Designing a minibinder against an Actinomadura subtilisin inhibitor domain

A phenylalanine on a loop is the most distinctive residue of this site, offering an aromatic ring among arginines, tyrosines and prolines. It belongs to a subtilisin inhibitor domain-containing protein from Actinomadura. All the structures and binding effects here are computed, and none has been measured.

Target sequence: MRKSPFGVAFLVALAAASPAHAVTPAGKLGITLYNLREGSTLRWSLTCSPDGGTHPAAGDACTRLRKIKGDLDELRYKNPDCPQDFDPREVDIRGTWNGRSVQLKERYPNEPCLRAATAPIVPTG

Starting binder, 86 residues: DELFDDIDQEEVENDPALKEYYDFFEFYLHQYDLDDPESIRQMKNILRAVQAQGIGSAERIFRKYASPLVQEKIGEAFFNLVKRHQ

Co-folded model of the target and the binder:
Amino acid sequence: MRKSPFGVAFLVALAAASPAHAVTPAGKLGITLYNLREGSTLRWSLTCSPDGGTHPAAGDACTRLRKIKGDLDELRYKNPDCPQDFDPREVDIRGTWNGRSVQLKERYPNEPCLRAATAPIVPTG
Amino acid sequence: DELFDDIDQEEVENDPALKEYYDFFEFYLHQYDLDDPESIRQMKNILRAVQAQGIGSAERIFRKYASPLVQEKIGEAFFNLVKRHQ
């Protein structure tokens, strides 16, 4: 009367995952943040177009990176209107943007000044 | 680094409060609005005096020797650092 479900268990789950699509992101960055006073380090990976990586806000970070066309010099400290406390941070960003090597190594006097210059590309909490 | 050749690096490495003063001036020596030779020399001389006389003299040394430009640009940050170590 009723057929055994074992024939169904054969599933042909052999339609297993196809090879991943070979997508080359327009941006691929490693971001390192040093707290120079405490001696601690945080690191993220970021890919753009498609947006991803371990970065907690990759979409927002990539949106700004596209606006500045990957020109990381836009992120440098320029003594902006930010607090004057000295609690230093250092950022190291390295990778590729549209096939070109890009790099930034820059220090900021404190987290608010870092955020003002780099958000949301460098996570600050 | 060449910029700090006449600072006792061993003392800096062994004194966390002095190290913060060293790091402070090392940061500001590289800022474009303080990169004129006189401002750089002045900041180096202030750090040297702080090392020689002790961090308890830091506020007096800065008030006496910092030019109006240096005081305007970094004075608030310096005095906040002084408070942190007082």

In the starting model, binder helix 2 sets Asp23, Phe24, Phe27 and Tyr28 against that ring, target Phe86. Binder Glu20 and Glu26 form salt bridges with target Arg37 and Arg107, respectively, while helix 5 meets the target loop from Gln84 to Phe86. Every change is to the binder, and each mutant is built on, and compared with, the best design so far.

1. Glu20→Asp/Phe24→Tyr/Ala77→Met/Asn80→Asp: predicted affinity falls sharply. No reliable complex emerges, so only the old contacts offer clues. Asn80 hydrogen-bonds to target Asp85, which an aspartate might repel, and tyrosine adds a hydroxyl where Phe24 meets target Phe86. The starting design stays.

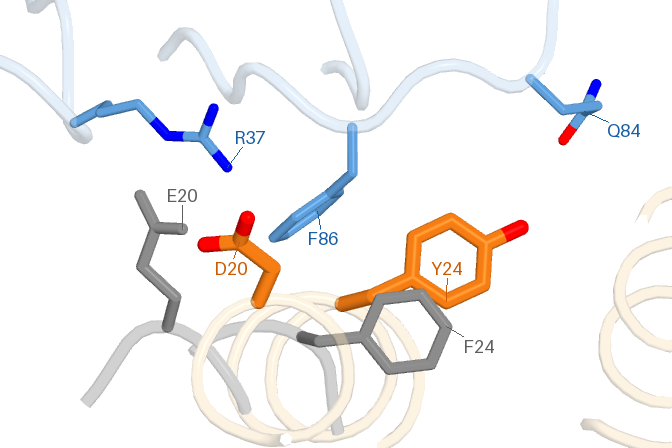
Glu20→Asp and Phe24→Tyr, with old side chains in gray, new ones in orange, and target Arg37, Gln84 and Phe86 in blue. Throughout, dashed lines are the polar contacts of just the one model drawn; the text counts only contacts that most of the models share.

2. With Phe24→Trp/Phe27→Trp/Tyr28→Phe/Glu76→Val, predicted binding is greatly reduced, and the binder's placement is uncertain. The original Phe27 nestles among target Tyr77, Phe86, Arg107, Tyr108 and Pro109. Tryptophan may be too bulky there or at position 24, though neither is tested alone.

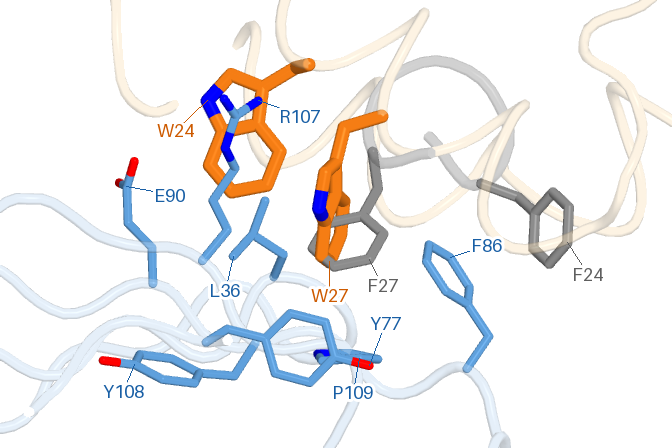
Phe27→Trp and Phe24→Trp, with target residues including Tyr77, Phe86, Arg107 and Pro109.

3. Glu20→Asp/Phe24→Tyr/Gln31→Lys makes predicted affinity fall steeply, leaving no dependable pose. The replaced residues touch target Arg37, Phe86 and Tyr77, respectively. The changes at 20 and 24 are shared with mutant 1, which casts suspicion on the pair without separating them.

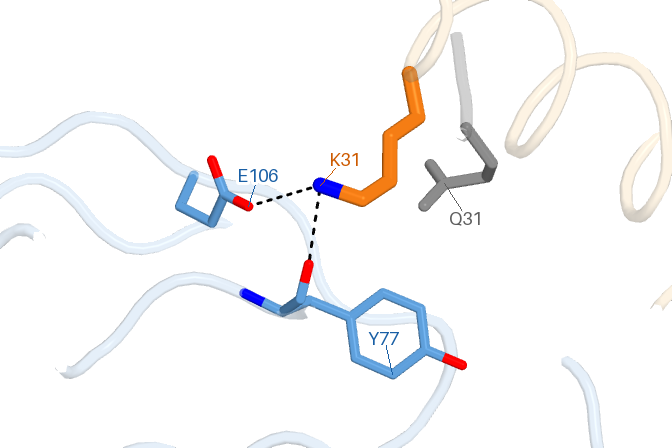
Gln31→Lys beside target Tyr77 and Glu106.

4. For Phe27→Tyr/Glu76→Leu/Ala77→Tyr, predicted binding is much reduced, and the new contacts cannot be read. The space around Phe27 may not accommodate a hydroxyl. Alternatively, the larger nonpolar surface at 76 and 77 may fit poorly against target Gln84, which both original residues touch.

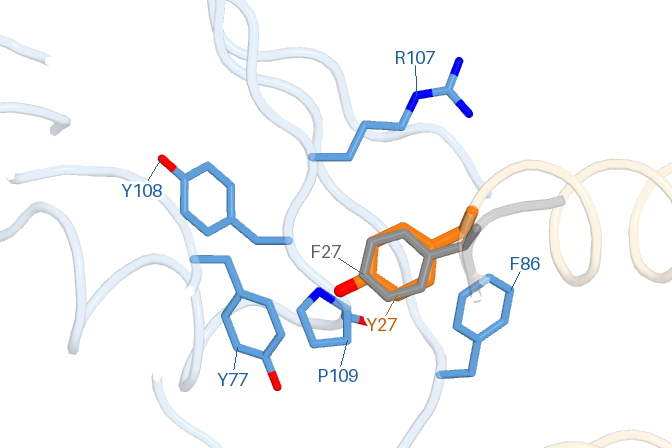
Phe27→Tyr among target Tyr77, Phe86, Arg107, Tyr108 and Pro109.

5. Asp23→Leu/Met43→Ala/Asn80→Arg: predicted affinity rises. Where Asp23 touches only target Phe86, Leu23 also reaches Leu36 and Pro88, plausibly replacing a charge with a well-fitting shape on a nonpolar patch. Arg80 trades the hydrogen bond to target Asp85 for packing against target Gln84, which binder Glu76 and Ala77 no longer touch. Position 43 has no lasting contact either way. The credit cannot be divided, and all three changes carry forward.

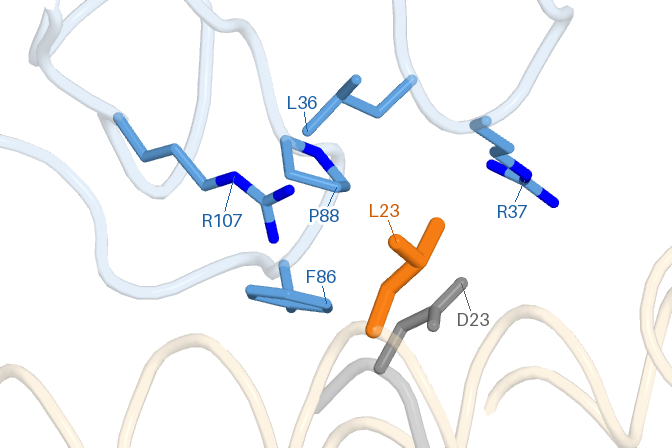
Asp23→Leu with target Leu36, Arg37, Phe86, Pro88 and Arg107.

6. After Leu23→Lys/Glu26→Tyr/Phe27→Gly/Tyr28→His, predicted binding is severely reduced, with no trustworthy complex. Likely causes abound: glycine deletes the Phe27 ring, lysine brings charge to the patch under Leu23, and tyrosine cannot keep the salt bridge to target Arg107.

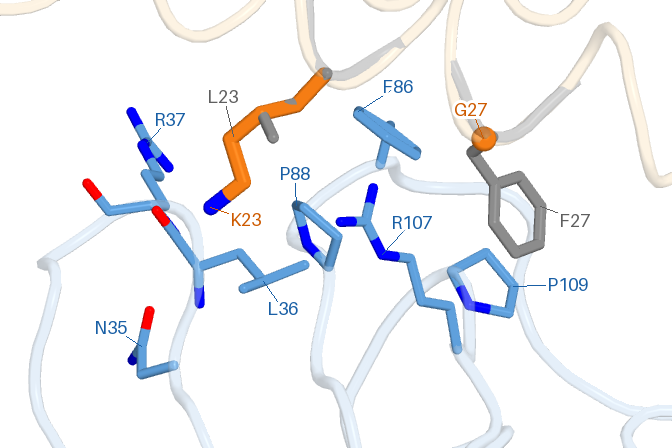
Leu23→Lys and Phe27→Gly, superimposed on the earlier design's pose, near target Leu36, Phe86, Pro88 and Pro109.

7. Leu23→Tyr/Phe24→Arg brings a large fall in predicted affinity, and the binder finds no convincing position. Both original side chains lie against target Phe86, so a bulkier ring next to a charged arginine probably disrupts that nonpolar fit.

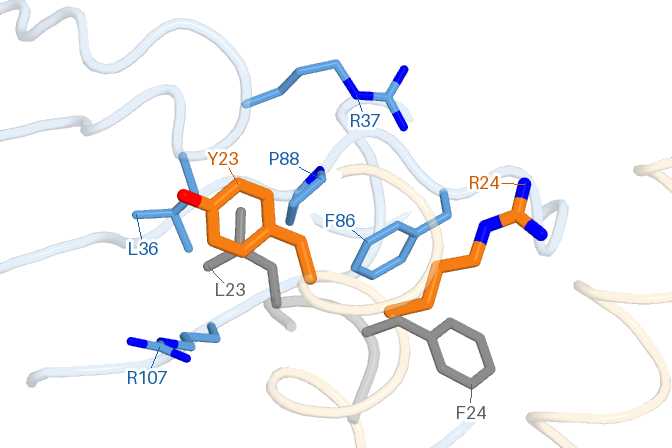
Leu23→Tyr and Phe24→Arg near target Leu36, Arg37, Phe86 and Pro88.

8. With Glu20→Asp/Gln31→Lys/Phe79→Asp/Arg84→Gln, predicted binding is improved. Asp20 keeps the salt bridge to target Arg37, Lys31 still rests on target Tyr77, and position 79 has no persistent contact before or after. Binder Gln84 retains the hydrogen bond to the target Phe86 backbone without holding a positive charge near Arg37, though that need not be the source of the gain. All four changes are kept. Since Asp20 and Lys31 are tolerated here, Phe24→Tyr becomes the likeliest culprit in mutant 3.

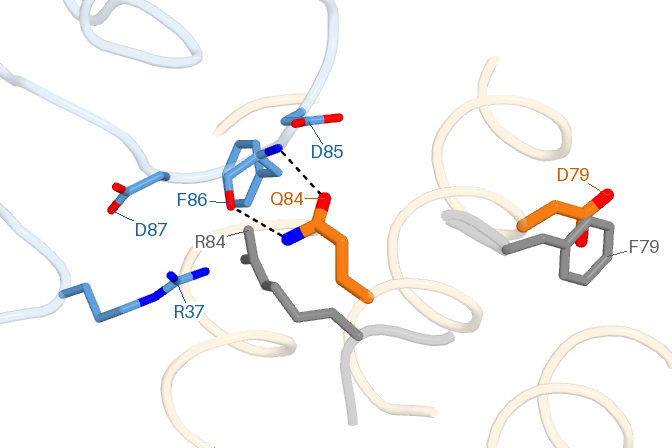
Arg84→Gln and Phe79→Asp with target Arg37, Asp85, Phe86 and Asp87.

9. Leu23→Asn/Lys31→Gln/Leu34→Asp/Gln84→Arg: predicted affinity falls a long way, and the docking is unresolved. Positions 31 and 84 merely revert to earlier residues. Polar asparagine probably covers target Leu36, Phe86 and Pro88 poorly, although losing Leu34, a loop residue with no regular target contact, could disturb the binder itself.

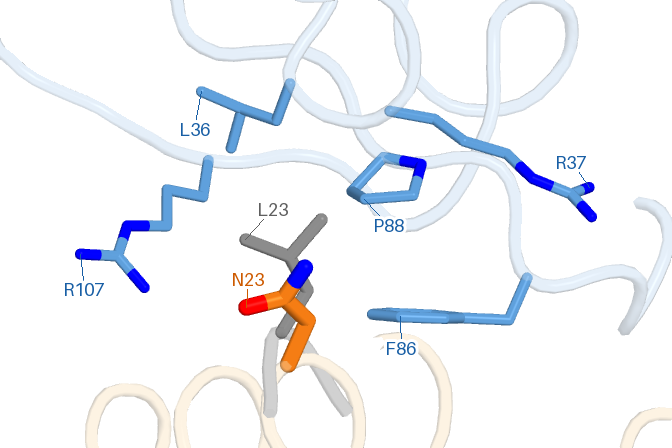
Leu23→Asn alongside target Leu36, Phe86 and Pro88.

10. Asp20→Ser/Leu23→Ile/Phe24→Met leaves predicted binding strongly reduced, without a credible pose. Serine cannot form the salt bridge to target Arg37, and the other two changes reshape the surface meeting target Phe86. Any of them could be responsible.

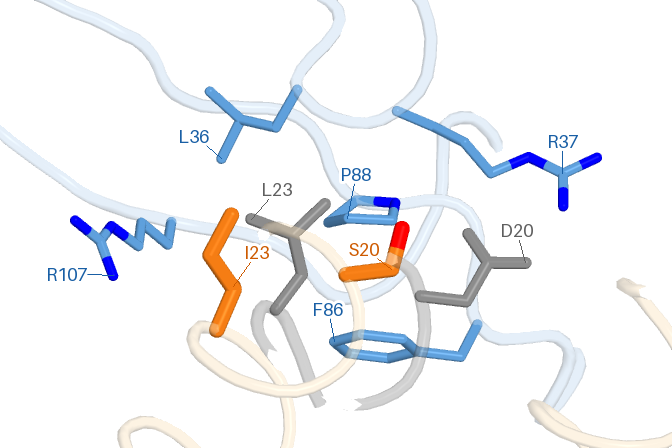
Leu23→Ile and Asp20→Ser near target Leu36, Arg37, Phe86 and Pro88.

11. With Ala77→Asn alone, predicted affinity rises. Ala77 has no stable target contact by this stage, whereas asparagine just grazes target Gln84. An amide may suit that polar neighbour, but so faint a contact explains little. Asn77 joins the best design so far.

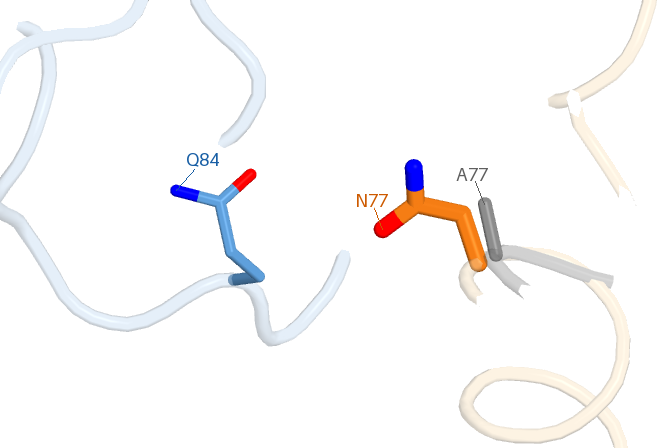
Ala77→Asn beside target Gln84.

12. Asp1→Trp leaves predicted binding essentially unchanged. The terminal aspartate has no regular partner on the target, and tryptophan only brushes target Arg107, presumably burying too little surface to matter. The change is not kept.

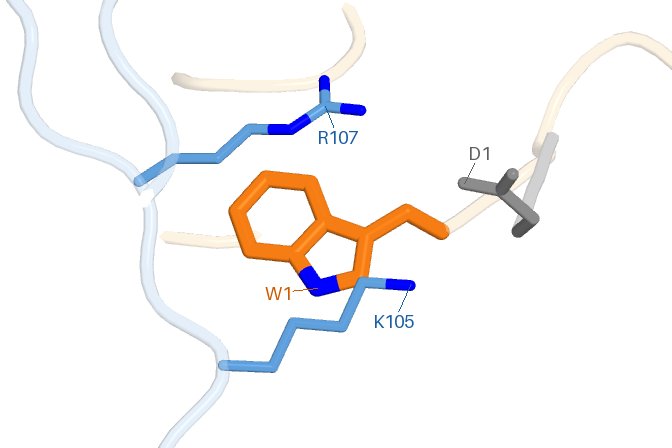
Asp1→Trp with target Lys105 and Arg107.

13. Leu23→Ile, on its own, makes predicted affinity fall sharply. Isoleucine touches the same target Leu36, Phe86 and Pro88. Elsewhere, binder Gln84 gains packing against target Phe86, while binder Lys19 loses its packing against target Arg37. These shifts hardly account for so large a loss. Isoleucine branches closer to the backbone and favors helices less, so the position may depend on leucine's particular shape. Leu23 stays.

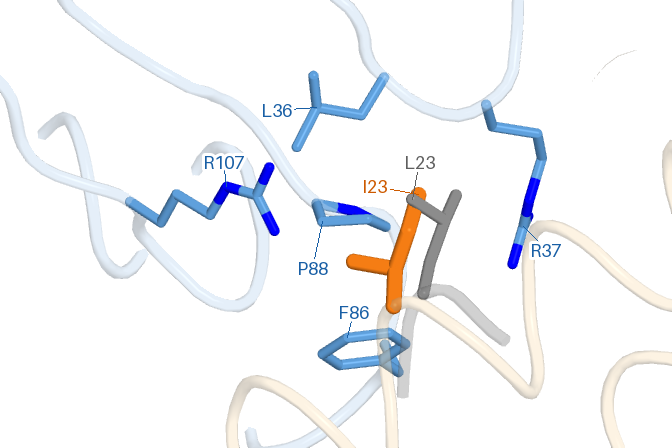
Leu23→Ile with target Leu36, Arg37, Phe86 and Pro88.

14. For Gln84→Arg, predicted binding is about the same. Either residue hydrogen-bonds to the target Phe86 backbone. Arginine again brings like charge near target Arg37, and binder Leu23 picks up a contact with that residue. This suggests that removing the repulsion is not the main reason for the gain in mutant 8. Glutamine is retained.

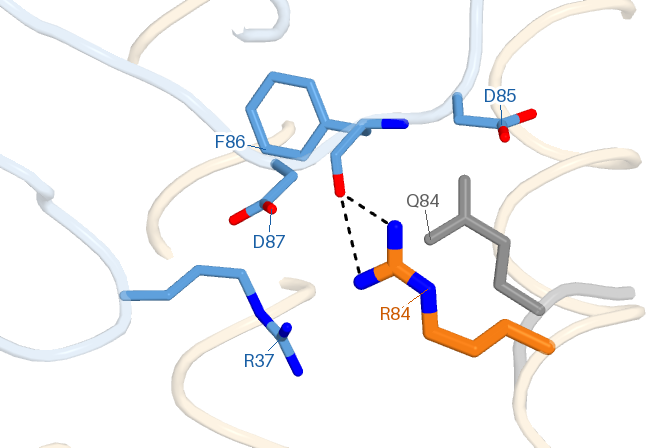
Gln84→Arg near target Arg37, Asp85, Phe86 and Asp87.

15. Asp5→Pro/Arg60→Lys improves predicted binding. Neither position, in a loop and helix 4 respectively, holds a target contact before or after, and binder Glu26 loses its salt bridge to target Arg107. The contacts do not explain the gain, which might arise within the binder's own fold. Both changes carry forward.

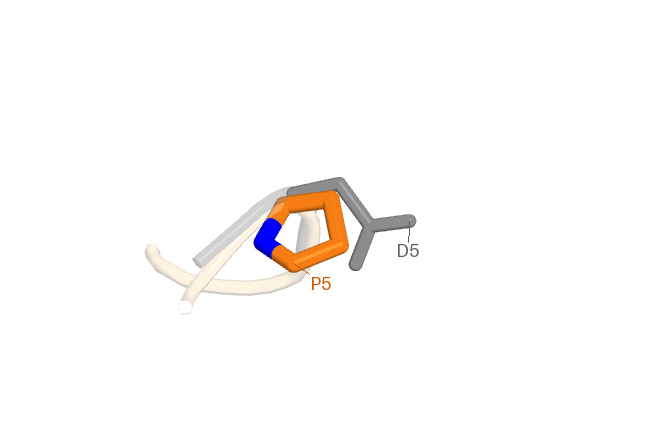
Asp5→Pro, with no target residue near enough to draw.

16. With Lys19→Tyr/Phe27→Met/Leu81→Ala, predicted affinity falls heavily and no clear binding mode remains. In the best design so far, Lys19 hydrogen-bonds to the backbone of target Leu36 and Arg37, while Phe27 and Leu81 both touch target Phe86. Losing the amine, the ring and the leucine's bulk could weaken each of these contacts.

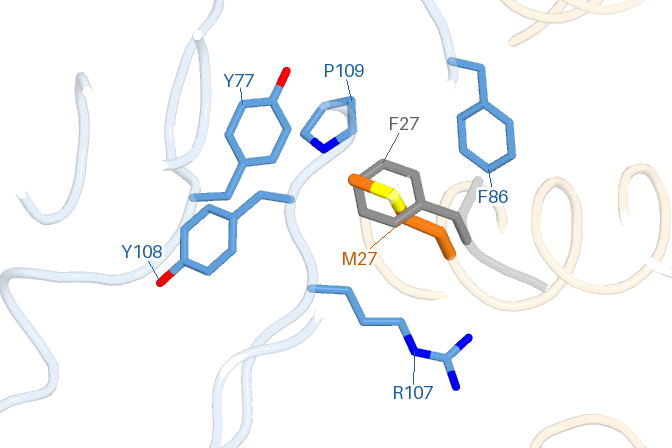
Phe27→Met among target Tyr77, Phe86, Arg107, Tyr108 and Pro109.

17. Phe27→Tyr/Tyr28→Gln/Asn77→Val/Leu81→Gly: predicted binding is greatly reduced, and the complex is too uncertain to interpret. Phe27, Tyr28 and Leu81 all border target Phe86, so this mutant probably dismantles much of its enclosure. Glycine may also loosen helix 5.

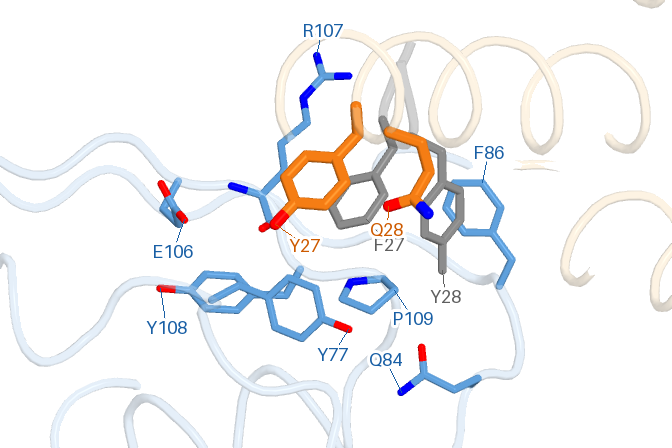
Phe27→Tyr and Tyr28→Gln, overlaid on the earlier design's pose, with target residues including Tyr77, Gln84, Phe86 and Pro109.

The best design overall is mutant 15, which also carries the changes from mutants 5, 8 and 11. Its predicted binding is greatly improved over the start, and its interface is modelled with confidence.

Final sequence: DELFPDIDQEEVENDPALKDYYLFFEFYLHKYDLDDPESIRQAKNILRAVQAQGIGSAEKIFRKYASPLVQEKIGENFDRLVKQHQ

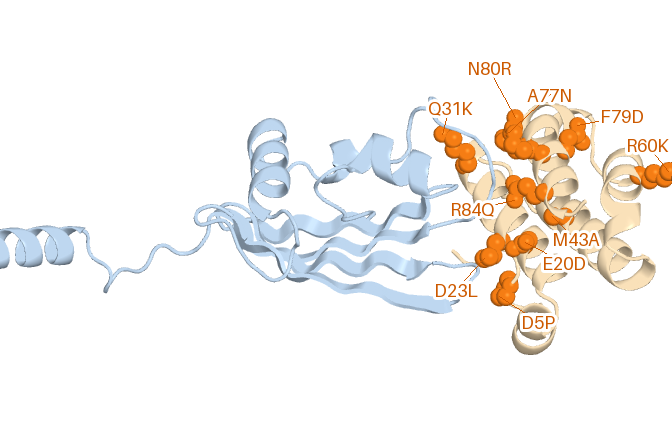
The final complex, with the target in pale blue, the binder in pale orange, and side chains that differ from the start as orange spheres.

For this target, the predictions favor a closely fitted, largely nonpolar cradle around target Phe86, built from binder Leu23, Phe24, Phe27, Tyr28 and Leu81. The evidence is cleanest for leucine at 23, where even isoleucine is costly. Phenylalanine looks preferable at 24 and 27, although every replacement there comes with other changes.

Around that core, the favored design has Lys19 hydrogen-bonding to the backbone of target Leu36 and Arg37, an acid at 20 pairing with Arg37, and a hydrogen-bond donor at 84, glutamine or arginine, for the target Phe86 backbone. Long polar side chains at 31 and 80 rest on target Tyr77 and Gln84, and asparagine is preferred to alanine at binder position 77. The salt bridge to target Arg107 appears dispensable. The predictions argue against mutants that bring charge, extra bulk or different branching into the cradle, or that cut its side chains down to alanine or glycine.